# A nanobody on the helix and sheet of a KaiC-like domain

The nanobody in this run covered a surface where a helix lies beside a β-sheet, with nonpolar side chains in the middle and polar loops and a strand edge around the rim. The target was a KaiC-like domain-containing protein from a Desulfurococcaceae archaeon.

Target sequence: MRVISDLRELMEVVYGRDVVLVVISRTGVPEARVLQKTLRRIEEKSRGLVTTVMFLSEELKNDTVTISLFFKGVEVVRQDGIFGNEKKDYEALKWTISSVLNSRGVETPF

Starting nanobody: QVQLVESGGGLVQAGGSLRLSCAASGSLEGVLVMGWYRQAPGKQRELVAAILSGGSTLYADSVKGRFTLSRDNAKNTVYLQMNSLKPEDTAVYYCNVFKGRNYWGQGTQVTVSS

Modelled complex:
């Protein structure tokens, strides 16, 4: 799981990997802190299939946390907000990721 | 594929306003980033303003409070409202969209006279 604050770097990661889970948030939003553990677990349990990135910037004006799955550089799912519980958030994201990837012919190790 | 066409540039006096438009010929669904960069003669291209997935916005420090980025999904168009223009804002302004890869417009010239 990478924490990035540079837009060019974000685009490079999303371009360079087939499956990227991106969290976009202003710095200091509590939901983003909860998601750090969740993202690490998703990346680990996916056995490298899913790359996880957290884009944090003080310059963002919204307090909304956005979670998006990118497949070959294109957003295929977007979710605003979280449950705020690591186990519930992990299970919800795992289910969503598996569902979306399976519909595109990609098997998941979850 | 996405094709981008900028318009709305021109010559304006310092303190004036311009609105730039970027019309996209392809779908903007699934976009990670869309926004505006600018390049003045002899300088590197720099970020001006961007909308990220989910609607969060970024602005360069030099334009905060003066420029506003917006989009009209029905018209597949991104706008940059530029107020309180300064000679330092003189540049070619480029529309940018990242969807799978970067797409760039041809650029539109903005010239701010003192």
């Amino acid at each position: 799981m990478r924490v990035i604050s540079d837009l060019r770097e974000l685009m490079e990661v999303v371009y360079g990997r087939d499956v990227v889970l991106v969290v976009i948030s202003r710095t200091g939003v509590p939901e983003a802190r909860v998601l750090q553990k969740t993202l690490r677990r998703i990346e680990e349990k996916s056995r490298g299939l899913v790359t996880t990135v957290m884009f944090l910037s003080e310059e963002l004006k919204n307090d909304t946390v956005t979670i998006s799955l990118f497949f070959k550089g294109v957003e295929v799912v977007r979710q605003d907000g979280i449950f705020g519980n690591e186990k519930k958030d992990y299970e919800a994201l795992k289910w969503t990721i598996s569902s979306v990837l399976n519909s595109r012919g990609v098997e998941t190790p979850f | 594929q996405v094709q981008l066409v900028e318009s709305g540039g021109g010559l304006v006096q310092a303190g004036g306003s311009l609105r730039l438009s970027c019309a996209a010929s392809g779908s903007l669904e699934g976009v990670l980033v869309m926004g505006w960069y600018r390049q003045a003669p002899g300088k590197q291209r720099e970020l001006v303003a961007a909308i990220l997935s989910g609607g969060s916005t970024l602005y360069a420090d030099s334009v905060k409070g003066r420029f506003t980025l917006s989009r009209d999904n029905a018209k597949n168009t991104v706008y940059l409202q530029m107020n309180s223009l300064k000679p330092e804002d003189t540049a070619v302004y480029y529309c940018n969209v990242f969807k799978g890869r970067n797409y760039w417009g041809q650029g539109t010239q903005v010239t701010v006279s003192s």

Residues are numbered sequentially along each chain, not by an antibody scheme. Structures and outcomes alike came from computer prediction, with nothing measured in a lab. A script chose the substitutions, all in the nanobody, and each design was compared with the parent sequence, meaning the best one so far.

## CDR1 and CDR3 along the helix and strand edge

The first design, V33F, was predicted to bind far worse than the starting sequence. Valine 33 in CDR1 had rested against L7 and M11 of the target helix. With phenylalanine, the nanobody could not be placed reliably, perhaps because the ring needed more room than the helix allowed.

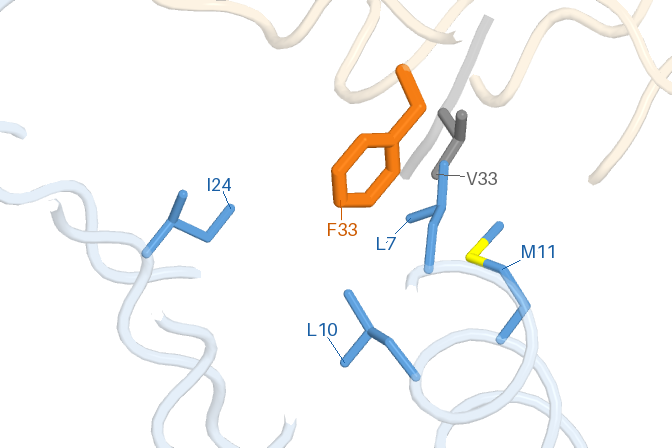
V33F beside target L7, L10, M11 and I24, with the old side chain gray, the new one orange and target residues blue. Here and below, any dashes link polar atoms that lie close in one sampled model; some don't hold up in repeat predictions, and the text doesn't count them.

G100R, in CDR3, also made predicted binding much worse. The glycine had formed a backbone-to-backbone hydrogen bond with target G73, and the variant had no dependable binding geometry. Such a bond draws the chains close, so a long, charged side chain may have been hard to accommodate.

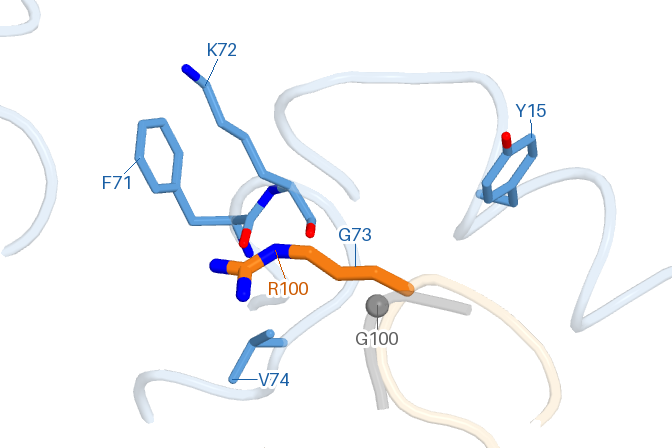
G100R laid onto the earlier design's pose, near target Y15, K72, G73 and V74.

Pairing S56A with G100T gave a design predicted to bind far worse. Serine 56 in CDR2 had lain against target L60, while G100 held the bond to G73. No convincing complex emerged. Threonine's branching may have crowded the backbone contact, but its effect could not be separated from the loss of the serine hydroxyl.

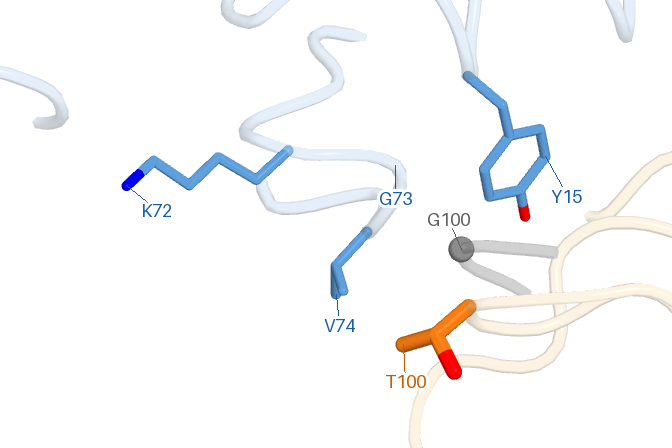
G100T near target Y15, K72, G73 and V74.

With L32N, the nanobody was expected to bind much worse. This CDR1 leucine had nestled among target L10, M11, V14 and F70, between helix and sheet, and without it the placement became uncertain. Asparagine's polar amide would probably find few partners in so oily a pocket.

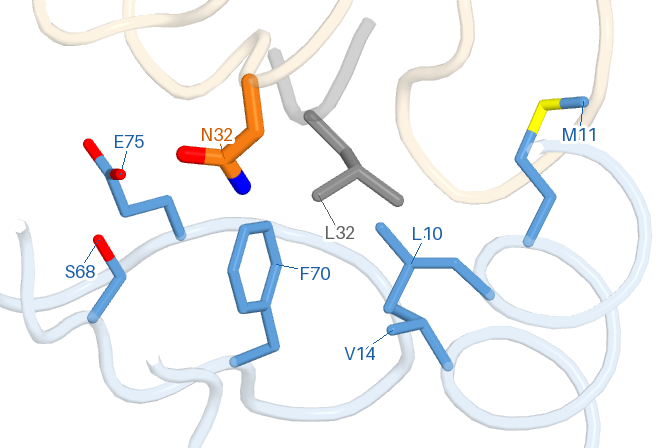
L32N laid onto the earlier design's pose, among target L10, M11, V14 and F70.

G100A was predicted to bind better, and it became the parent sequence. Alanine kept the backbone hydrogen bond to target G73, so the contacts alone did not explain the gain. A methyl group restricts the backbone's freedom, and it may have steadied CDR3 while staying small enough to fit where arginine apparently could not.

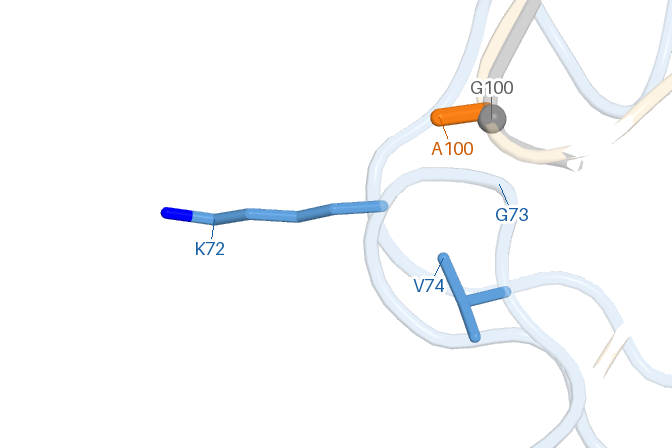
G100A beside target K72, G73 and V74.

The next design combined F98Y with A100G and was predicted to bind far worse than the new parent. F98 in CDR3 had covered target M11, V14 and Y15, and A100 had bonded to G73. The variant had no trustworthy pose. Since restoring glycine left the starting sequence plus F98Y, and the starting sequence had formed a defined interface, the tyrosine was the likelier cause. Its hydroxyl may have been awkward to bury against the helix.

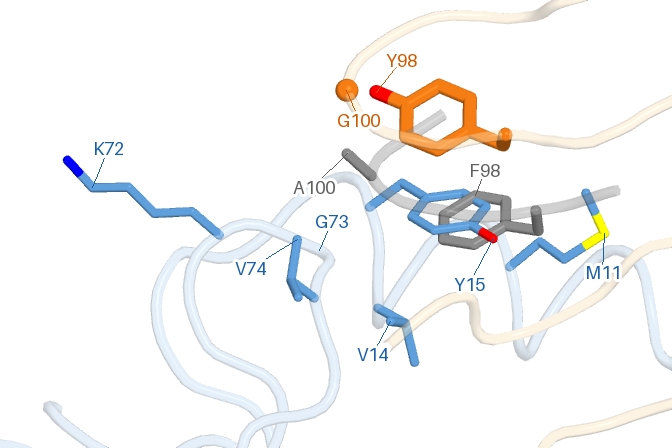
F98Y and A100G near target M11, V14, Y15 and G73.

Predicted binding was also much worse for M34R together with F98Y. Methionine 34 in CDR1 had made no consistent contact with the target, whereas F98 had lain on the helix. Again no reliable complex formed. This fitted a cost for tyrosine, though position 34 usually points into a nanobody's core, where arginine could have disturbed the fold.

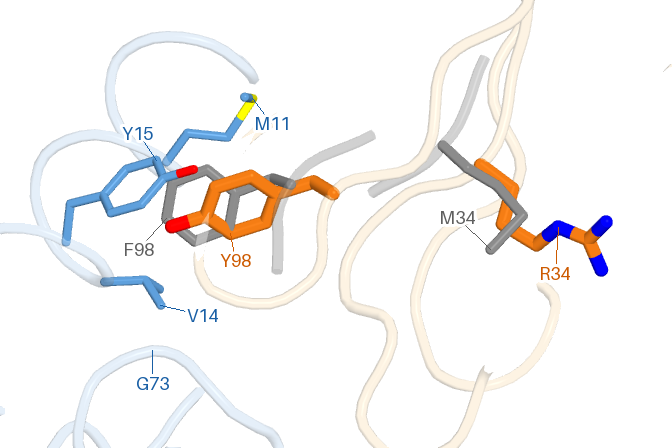
F98Y and M34R, with target M11, V14, Y15 and G73.

L32W was predicted to bind far worse as well. The leucine's fit among target L10, M11, V14 and F70 gave way to an uncertain pose. Tryptophan is largely nonpolar but much bulkier, which suggested that oiliness alone was not enough here.

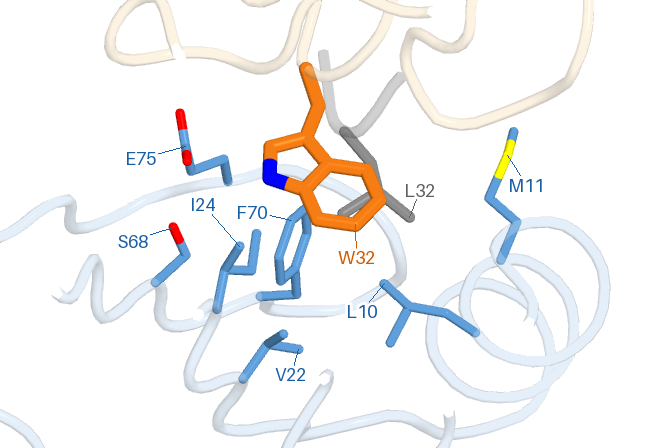
L32W among target L10, M11, I24 and F70.

## CDR2 against the sheet and neighboring loop

A design carrying S53T and S56D was predicted to bind better, and both substitutions joined A100 in the parent sequence. Serine 53 had hydrogen-bonded to target S68 and E75; threonine kept E75 and exchanged S68 for R78. Aspartate 56 retained the serine's contact with target L60, settled against N62, and hydrogen-bonded to that residue's side chain and to the backbone of K61 and N62.

A carboxylate is well suited to accepting hydrogen bonds from a loop's amide groups, which may explain the gain, although neither substitution was tested alone. Elsewhere, the nanobody's A100 came to rest against target G73, while its V33 lost contact with target M11 and its L52 with target L7.

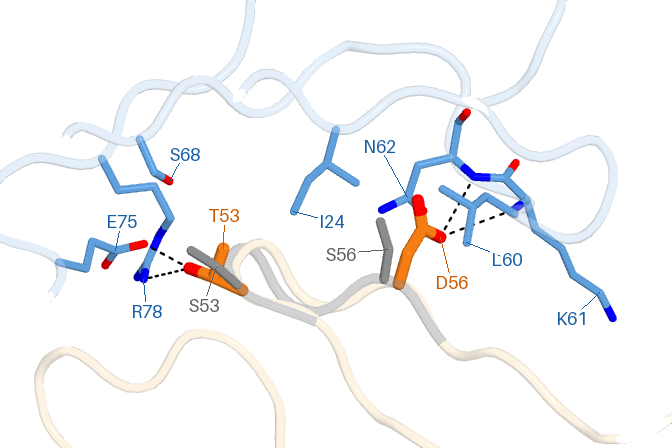
S53T and S56D with target L60, K61, N62, S68, E75 and R78.

G54R with R101K was predicted to bind far worse. Glycine 54 in CDR2 had only grazed target N62, T66 and R78. Arginine reached further, lying against target I24 and T66 and hydrogen-bonding to the backbone of I24 and T64. The nanobody's V33 and L52 regained their helix contacts, and its T53 pressed against target E75.

However, lysine 101 in CDR3 did not keep the arginine's contact with target Y15, and D56 lost its bond to the backbone of target N62. Arginine's flat guanidinium group can lie against an aromatic ring in a way lysine cannot. These losses may have outweighed the additions, but either substitution could have been responsible.

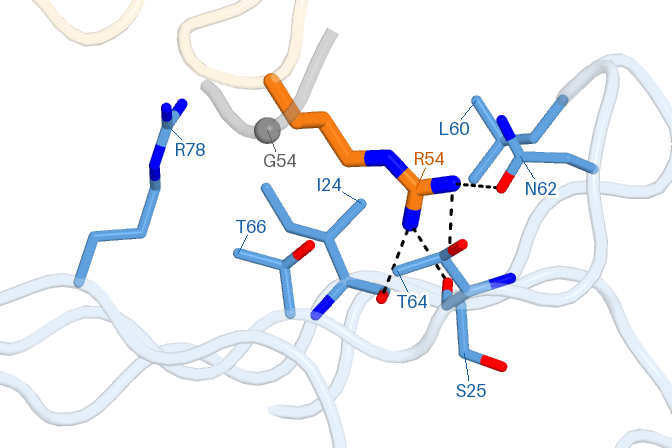
G54R near target I24, N62, T64, T66 and R78.

## CDR1 at the pocket and strand edge, with its neighbors

L32W came up again on the updated parent and was predicted to bind much worse. Leucine had still occupied the pocket formed by target L10, M11, V14 and F70, and tryptophan again left the complex poorly defined. The new CDR2 contacts did not appear to compensate.

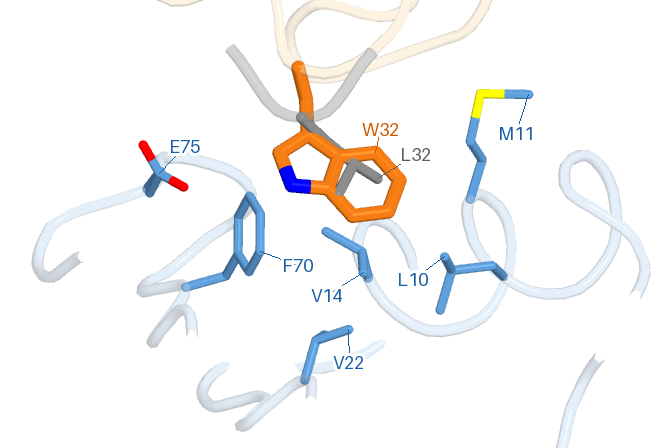
L32W near target L10, M11, V14, V22 and F70.

For L32F, too, the prediction was far worse binding. Putting a smaller aromatic ring in leucine's pocket produced no credible pose. A flat, rigid side chain may have been unable to follow the contours between the target helix and F70.

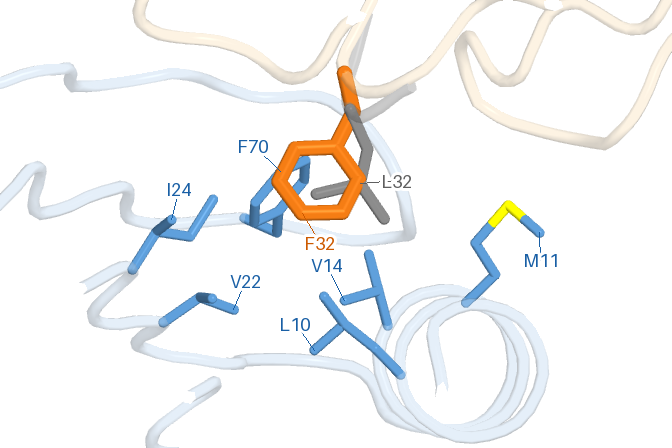
L32F among target L10, M11, V14, I24 and F70.

G30L was expected to bind far worse than the parent sequence. Glycine 30 in CDR1 had made a backbone-to-backbone hydrogen bond with target E75, and with leucine the nanobody found no settled position. Glycine permits close approaches and unusual backbone angles, either of which this contact may have required.

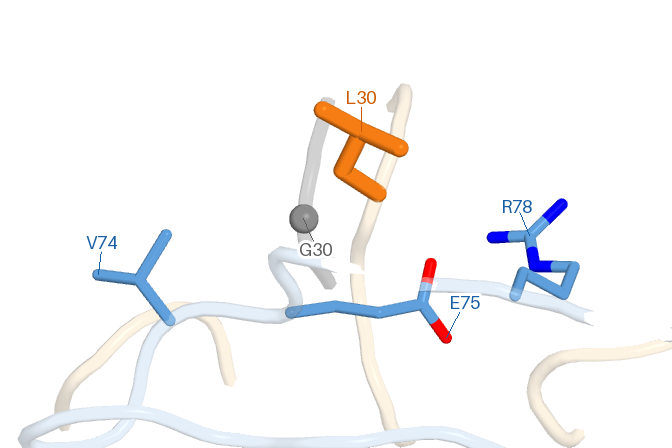
G30L beside target V74, E75 and R78.

Even the conservative L32M was predicted to bind much worse. Methionine is nonpolar and close to leucine in size, yet it yielded no reliable pose in place of the contacts with target L10, M11, V14 and F70. The pocket seemed to select for leucine's branched shape as well as its chemistry.

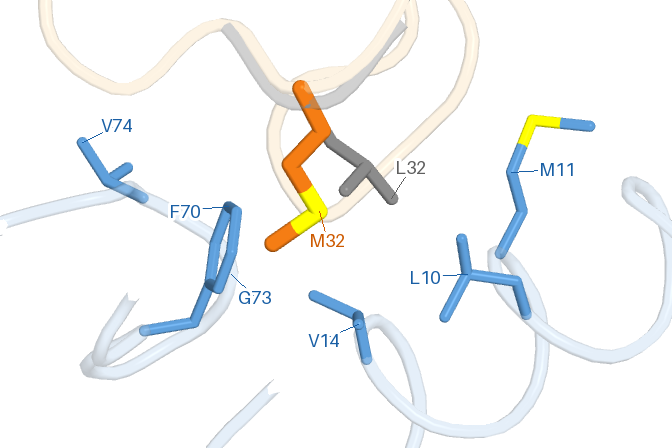
L32M laid onto the earlier design's pose, near target L10, M11, V14 and F70.

Combining G30R and L58F led to far worse predicted binding. G30 had bonded to the backbone of target E75, and L58, on the CDR2 side, had leaned on target F55 and L60. The variant could not be positioned with confidence. Losing glycine was a plausible cause given G30L, but the phenylalanine's share remained unknown.

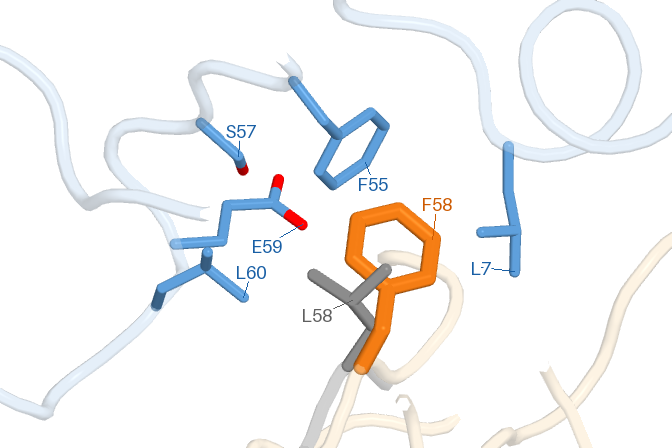
L58F near target L7, F55, E59 and L60.

The design with G30L and A100W was predicted to bind much worse. It altered both residues that paired with the target backbone, G30 at E75 and A100 at G73, and left no dependable pose. Because G30L had done the same alone, this said little about tryptophan.

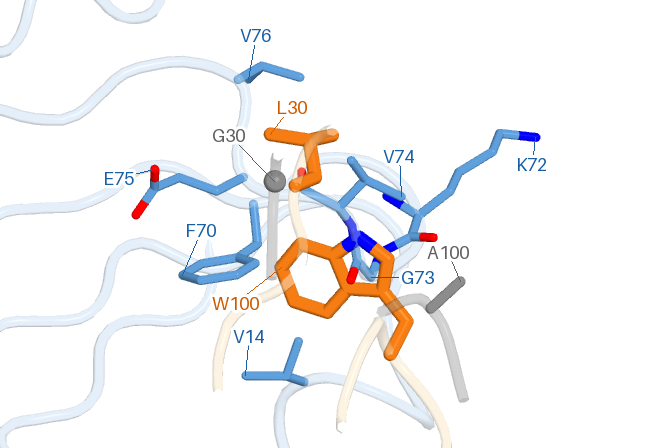
A100W and G30L laid onto the earlier design's pose, near target G73, V74 and E75.

L32I paired with G54P was predicted to bind far worse. L32 had filled the nonpolar pocket, G54 had just brushed target N62, T66 and R78, and the variant's placement was unresolved. Isoleucine branches closer to the backbone than leucine, and proline could have distorted the CDR2 turn, so either may have contributed.

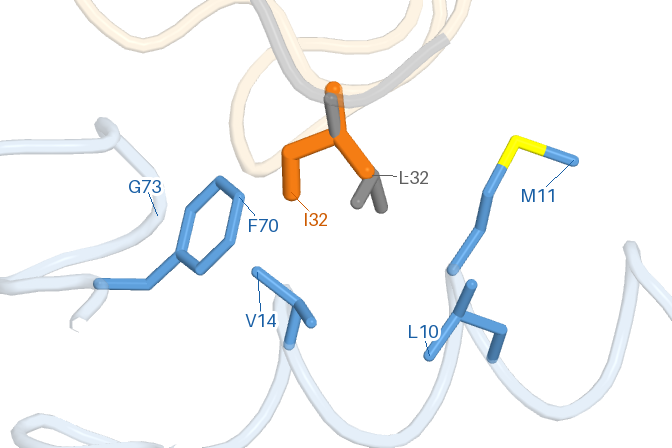
L32I laid onto the earlier design's pose, among target L10, M11, V14 and F70.

## The whole interface

The best design carried S53T, S56D and G100A. It was predicted to bind better than the starting nanobody, with a confidently modelled interface.

Final nanobody: QVQLVESGGGLVQAGGSLRLSCAASGSLEGVLVMGWYRQAPGKQRELVAAILTGGDTLYADSVKGRFTLSRDNAKNTVYLQMNSLKPEDTAVYYCNVFKARNYWGQGTQVTVSS

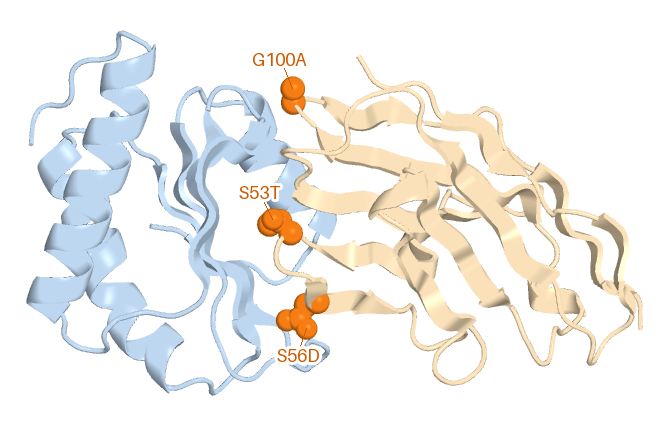
The final complex, with the target pale blue, the nanobody pale orange and side chains that differ from the start as orange spheres.

At the nonpolar center, the predictions favored leucine at nanobody position 32 for the pocket of target L10, M11, V14 and F70, with V33 and F98 on the helix. The nanobody's L47, L52 and L58 extended this cover to target L7, I24, F55 and L60, though none was varied alone.

At the rim, they favored small residues where backbones met: glycine 30 opposite target E75 and alanine 100 opposite target G73. In CDR2 they favored a pair of short polar side chains, T53 for target E75 and R78 and D56 for the loop at target K61 and N62. The nanobody's R101 on target Y15 also looked worth keeping, on weaker evidence.

The changes to avoid, by these predictions, were polar, aromatic or reshaped replacements for L32, a ring at 33, long side chains at 30 or 100, and probably a hydroxyl on the ring at 98.